# Shaping a nanobody against an Lrp/AsnC regulator

A proline, set in a loop between a helix and a strand, marks the binding site on the target, an Lrp/AsnC family transcriptional regulator from Sphingomonadales. The binder is a nanobody. All structures here are computed, as is every verdict on whether a mutation helps, harms or preserves binding.

Target: MLARSVPLSASAVTRRVRRLRSEGFIAADVAMLAPKLTARRLRALVRVQVHEHAEERGIAALRASLAAEDAVQMILDVAGADDLAVLVCVRDMADYNALAERLFQNEPAVRRYETSFIKRVHKQVRW

Starting nanobody: QVQLVESGGGLVQAGGSLRLSCAASGFTSSNYFAYWYRQAPGKEREWVAAISSTGDITRYADSVKGRFTISRDNAKNTVYLQMNSLKPEDTAVYYCNVGFREGGELKKFYWGQGTQVTVSA

The two are predicted to dock like this:
């Protein structure tokens, strides 16, 4: 109780707390203490190789399906052995399995996909 | 013994229609992806259409989109290609191809022997 044993009025204590929130100190702490800290997020990088025949129209349809998914955070065309890299964020493994079944496992344009679960993010900057 | 047998080819005039069938036998399940390919004389084999194991996802080559429809009847283990508004450039041997996904990769591909489609001007 912030006002306990303090000579300041309850309204003065309230104003000080509101100022800290408006300046971002409490908002940053509240965001760290929000329900998001109690909810575990599972992030994965999915590398996708498409069938050669599907590179034009099949990959466009796959990108459209991926873009419609709220759990898909990034869709990248990549060079090399793979054609796409997809960043997904779900709540748990069951949600990941359902997403992967829908988007990759049952997609005839996908020749192969491989999933790397993200253990820790060391750096992330805004694009 | 796994076998794929295509049927339904033939001679048809431009603008006509044909329905190809690919009957799968020796499979213990319908859990396979199916594809139609074609090969014209002097050309490389090209992909035409694809369908998921449940039939809910279909994909088409640009040259046939809007004219051809791939479908399947899993109770009969049969895959179809409905070909409408046929053009002379659709003349080819049409092949059925199936594959099974193991983990994240399509594997264990099987091919039919093909059925001839000839479209006259």
């Amino acid at each position: 109780m912030l006002a306990r044993s303090v000579p300041l009025s309850a309204s003065a204590v309230t104003r000080r707390v509101r100022r800290l929130r408006s300046e971002g100190f409490i908002a940053a702490d509240v965001a760290m203490l929000a329900p998001k800290l109690t909810a575990r997020r599972l992030r994965a990088l999915v590398r996708v190789q498409v069938h050669e025949h599907a590179e034009e129209r099949g990959i466009a349809a796959l990108r459209a399906s991926l873009a419609a998914e709220d759990a898909v955070q990034m869709i990248l065309d990549v060079a090399g052995a793979d054609d796409l890299a997809v960043l997904v964020c779900v709540r748990d493994m069951a949600d990941y399995n359902a997403l992967a079944e829908r988007l990759f496992q049952n997609e005839p344009a996908v020749r192969r996909y491989e999933t790397s679960f993200i253990k820790r993010v060391h750096k992330q900057v805004r694009w | 013994q796994v076998q794929l047998v295509e049927s339904g080819g033939g001679l048809v005039q431009a603008g006509g229609s044909l329905r190809l069938s690919c009957a799968a036998s020796g499979f213990t399940s319908s859990n396979y992806f199916a594809y139609w390919y074609r090969q014209a004389p002097g050309k490389e084999r090209e992909w035409v259409a694809a369908i998921s194991s449940t039939g809910d996802i279909t994909r088409y080559a640009d040259s046939v989109k809007g004219r051809f429809t791939i479908s399947r009847d899993n109770a009969k283990n049969t895959v179809y290609l409905q070909m409408n508004s046929l053009k002379p450039e659709d003349t080819a041997v049409y092949y059925c191809n199936v594959g099974f996904r193991e983990g994240g990769e399509l594997k264990k591909f099987y091919w039919g022997q093909g059925t001839q489609v000839t479209v006259s001007a």

Residues are numbered sequentially along each chain, without an antibody numbering scheme. Each candidate is compared with its parent, the best design so far.

## Candidate 1

Does Ser53→His + Phe109→Glu give stronger binding than the starting design? Yes, stronger binding is predicted.

In CDR2, His53 rests against the target's Asn106, where serine had no lasting contact. In CDR3, Glu109 gives up phenylalanine's packing on target Arg111 and finds no steady partner. Neither mutation can be credited alone, and both carry forward.

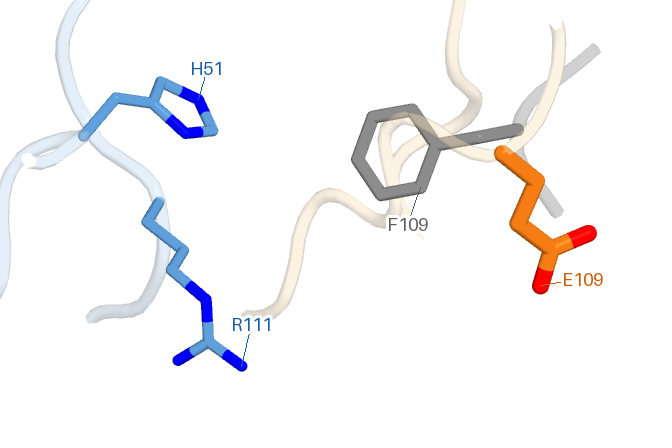
Phe109→Glu near target His51 and Arg111, with the old side chain gray, the new one orange and target residues blue. The close-ups each come from a single predicted structure, whose polar contacts are dashed; the text follows the consensus of the predictions, so the two can differ.

## Candidate 2

How does Phe33→His affect recognition of the target? Predicted recognition suffers badly.

Like phenylalanine, this CDR1 histidine lies against target Asn106 and Pro108, and it adds a hydrogen bond to the Gln105 backbone. However, binder His53, Arg59 and Glu105 each lose a packing contact, which may outweigh the new bond. The parent stays.

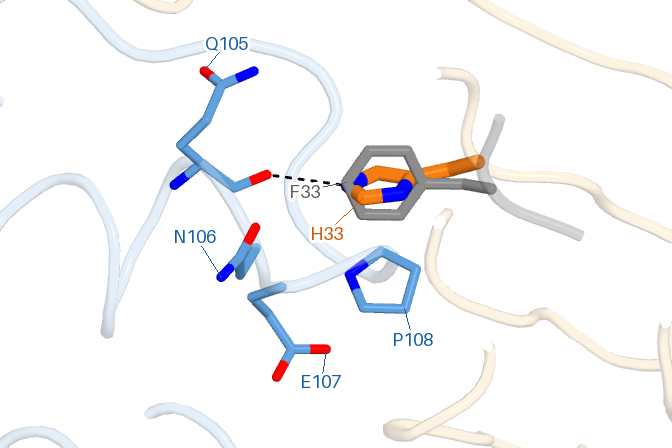
Phe33→His beside target Gln105, Asn106, Glu107 and Pro108.

## Candidate 3

Which way does affinity move with Arg101→Glu + Leu106→His? Sharply downward, by prediction.

In the parent's CDR3, Arg101 hydrogen-bonds to the backbone of target Gln105, Glu107 and Val110, while Leu106 packs against target Arg111 and pairs with its backbone. The candidate cannot be placed reliably on the target, and the pair cannot show which mutation is responsible. Both are dropped.

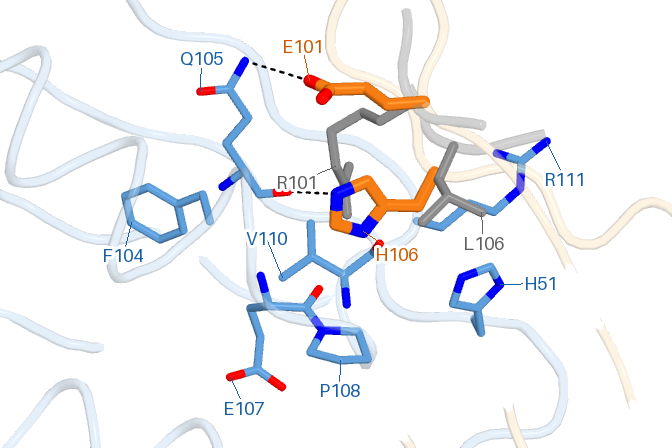
Arg101→Glu + Leu106→His with target residues including Gln105, Glu107, Val110 and Arg111.

## Candidate 4

How is binding affected by His53→Arg? Positively, in the model.

Histidine only packed against target Asn106. Arginine hydrogen-bonds to it and forms a salt bridge with target Glu101, so its reach and positive charge probably suit this acidic spot. The binder's framework residues Tyr37 and Trp47 also move from target His53 to Glu52. This becomes the parent.

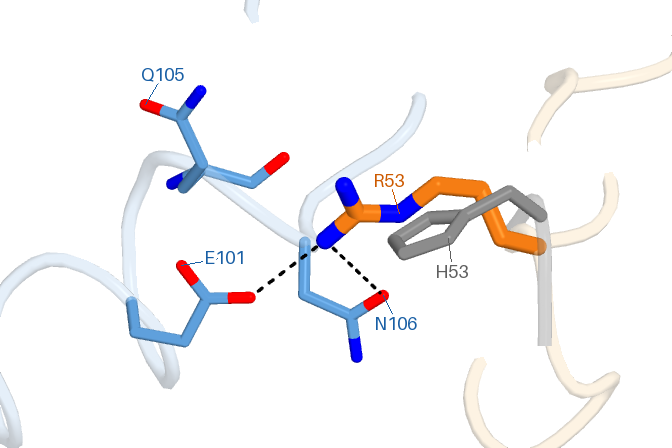
His53→Arg near target Glu101, Gln105 and Asn106.

## Candidate 5

Is there any binding benefit from Arg59→Asn? None; it is a predicted liability.

Arg59 in CDR2 packs against target Ala61, hydrogen-bonds to Ser65 and forms a salt bridge with Glu107. Asparagine, shorter and neutral, only grazes the target loop, which likely explains the decline. The framework contacts with target Glu52 also disappear. Arginine stays.

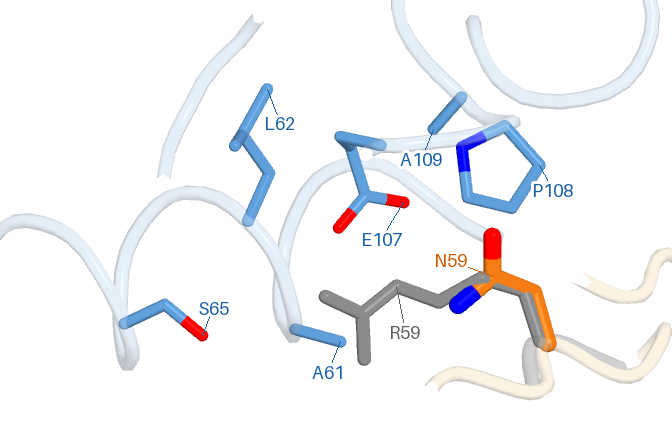
Arg59→Asn near target Ala61, Ser65, Glu107 and Pro108.

## Candidate 6

What does Leu106→Ile + Lys108→Glu do to affinity? Computed affinity decreases.

In CDR3, Ile106 keeps the backbone bond to target Arg111 but loses leucine's packing on it and on His51. Glu108 forfeits lysine's contact with target His51 and salt bridge with Glu52. Either loss could matter, and a new salt bridge from binder Glu109 to target Arg111 does not appear to compensate. Neither mutation is kept.

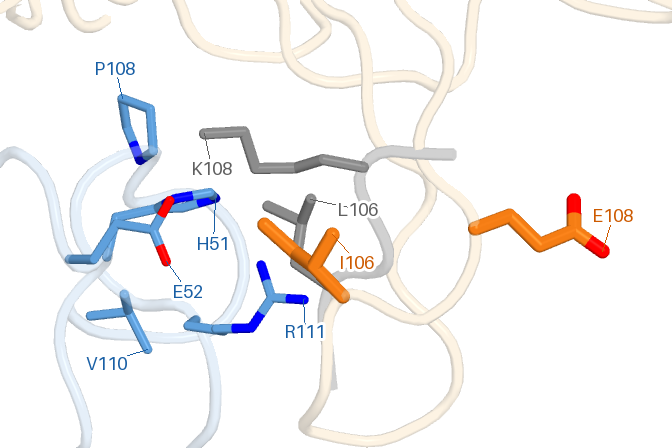
Leu106→Ile + Lys108→Glu near target His51, Glu52 and Arg111.

## Candidate 7

Does Phe33→Leu + Ile51→Leu bind more strongly than the parent? No, modelled binding weakens.

Leu33 in CDR1 still meets target Pro108 but no longer Asn106. Position 51 in CDR2 only skims that proline with either side chain. The framework again loses target Glu52, and the cause cannot be assigned to one mutation. The parent stays.

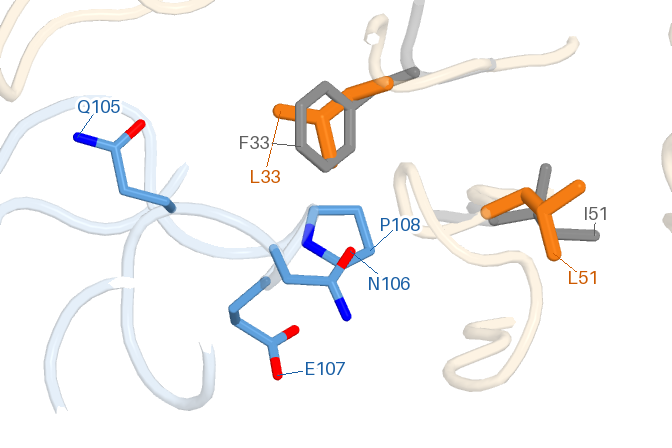
Phe33→Leu + Ile51→Leu beside target Asn106 and Pro108.

## Candidate 8

What is the effect of Phe33→Gly on recognition? Predicted recognition improves.

Glycine gives up the ring's packing on target Asn106 and Pro108, and the nanobody shifts. Binder Tyr35 moves its hydrogen bond from the backbone of target Pro108 to that of Asn106, while binder Tyr37 trades its bond to target Glu52 for packing on Arg57. Removing the side chain plausibly allows a fit that phenylalanine, histidine and leucine obstruct. Gly33 carries forward.

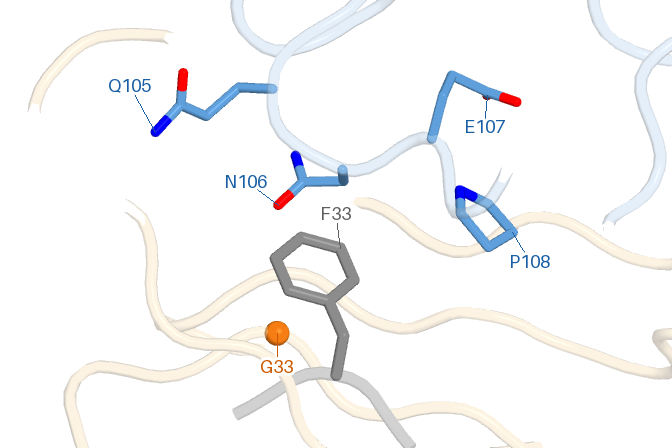
Phe33→Gly beside target Gln105, Asn106, Glu107 and Pro108.

## Candidate 9

In which direction does affinity go with Glu109→Phe? Steeply downward, the prediction says.

In the shifted parent, CDR3's Glu109 forms a salt bridge with target Arg57. Restoring the original phenylalanine removes that charge and leaves no dependable binding arrangement. A residue that arrived without a partner now seems important to the fit, and it stays.

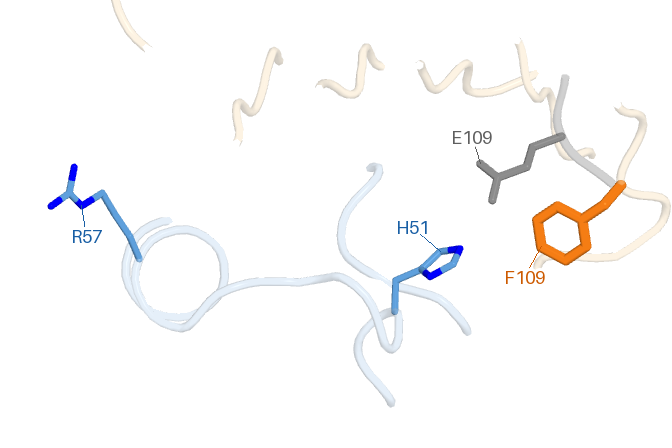
Glu109→Phe near target His51 and Arg57.

## Candidate 10

How does binding respond to Ile57→Val? It hardly does, in the model.

Isoleucine in CDR2 packs against target Glu101, whereas the shorter valine only brushes Glu101, Arg102 and Asn106. That packing apparently contributes little by itself. The parent is retained.

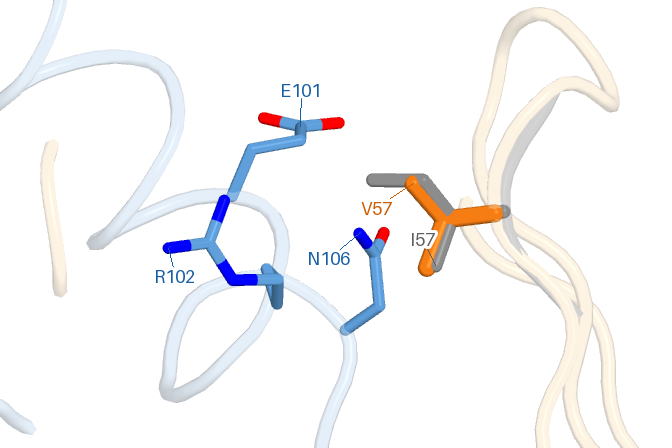
Ile57→Val near target Glu101, Arg102 and Asn106.

## Candidate 11

Does Ser52→His offer any binding benefit? Neither benefit nor harm is predicted.

Serine in CDR2 makes only glancing contact with target Asn106. Histidine packs against it and hydrogen-bonds to target Glu101, but the added contacts do not translate into a gain. Serine stays.

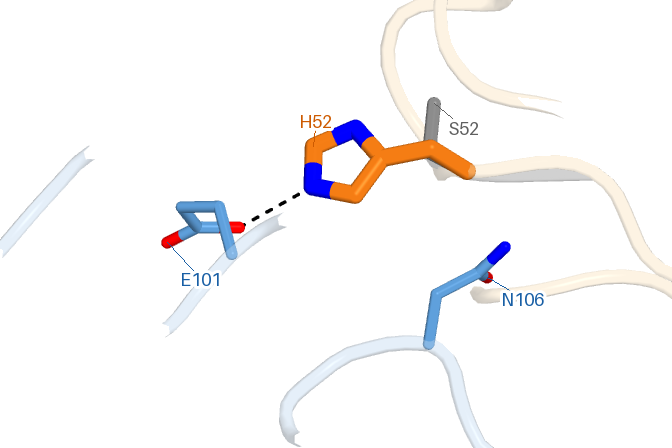
Ser52→His near target Glu101 and Asn106.

## Candidate 12

What effect does Gly104→Arg have on affinity? None is discernible in the prediction.

This CDR3 position pairs backbone to backbone with target Tyr113. Arginine keeps that bond and adds packing on the tyrosine, suggesting that the main chain does the useful work. The parent is unchanged.

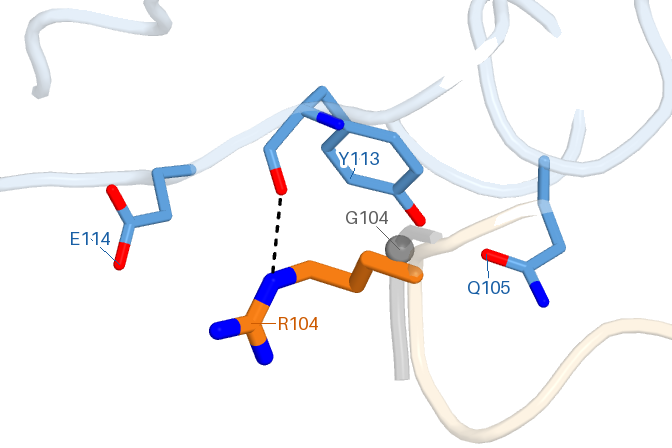
Gly104→Arg near target Gln105, Tyr113 and Glu114.

## Candidate 13

Does Gly103→Asn strengthen binding? No; predicted binding roughly matches the parent's.

Glycine's backbone in CDR3 hydrogen-bonds to target Gln105. Asparagine loses this bond and is only marginally in touch with target Tyr113, while binder Arg101 gains packing on target Val110. The bond seems dispensable, but with no gain, glycine remains.

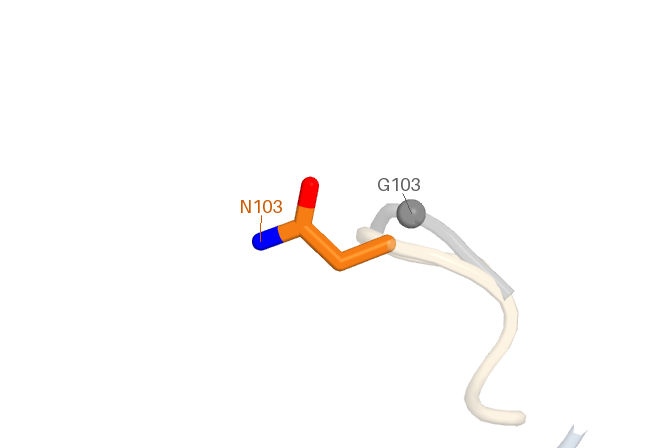
Gly103→Asn, with no target residue close enough to be drawn.

## Candidate 14

How well is the target recognised after Arg101→Glu? Far less well, by prediction.

The parent's Arg101 hydrogen-bonds to the backbone of target Gln105, Glu107, Val110 and Arg111. Arginine is well suited to donating bonds to backbone carbonyls, which glutamate cannot do. No credible complex emerges, so this mutation is damaging even without the Leu106→His of candidate 3. Arginine stays.

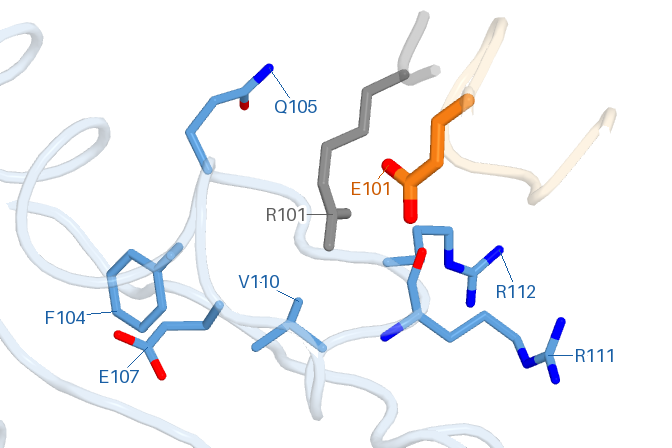
Arg101→Glu, laid onto the parent's pose, near target Gln105, Glu107, Val110 and Arg111.

## Candidate 15

Where does affinity head with Ser52→Arg? Downward, as computed.

Serine only grazed target Asn106, whereas arginine packs against it and forms a salt bridge with target Glu101. Binder Ile57 loses its packing there, but candidate 10 suggests that costs little, so the contacts do not explain the decline. Crowding a second positive charge beside binder Arg53 is one possibility. The mutation is dropped.

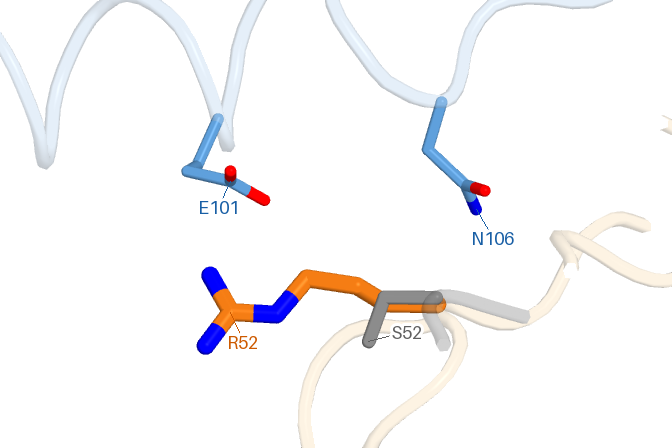
Ser52→Arg near target Glu101 and Asn106.

## What the target wants

The best design is candidate 8, which carries Phe33→Gly + Ser53→Arg + Phe109→Glu. It is predicted to bind far better than the start, with a confidently modelled interface.

Final nanobody: QVQLVESGGGLVQAGGSLRLSCAASGFTSSNYGAYWYRQAPGKEREWVAAISRTGDITRYADSVKGRFTISRDNAKNTVYLQMNSLKPEDTAVYYCNVGFREGGELKKEYWGQGTQVTVSA

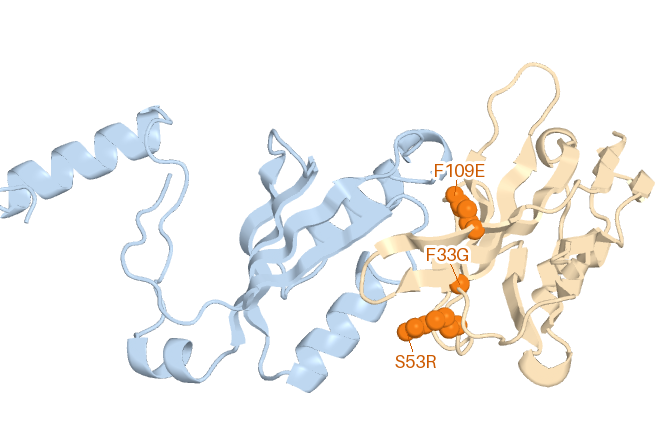
The final complex, with the target pale blue, the binder pale orange and side chains that differ from the start as orange spheres.

The predictions favor well-placed charges on the binder: Arg101 against the target's loop backbone, Glu109 opposite target Arg57, Arg53 opposite target Glu101, and Arg59 reaching target Ser65 and Glu107. They also favor glycine at binder position 33, with Tyr35 lying against target Asn106 and Pro108.

Binder Gly104 and Leu106 pair with the target's strand through their backbones. In the framework, Tyr37 and Trp47 pack around target Arg57, and Arg45 forms a salt bridge with target Glu56, though these three were never mutated.

Binder positions 57, 103 and 104 tolerate the substitutions tried, and 52 accepts histidine. The predictions argue against glutamate at binder position 101, phenylalanine at 109, asparagine at 59, histidine at 33 and arginine at 52. On this surface, an extra contact does not by itself mean better predicted binding.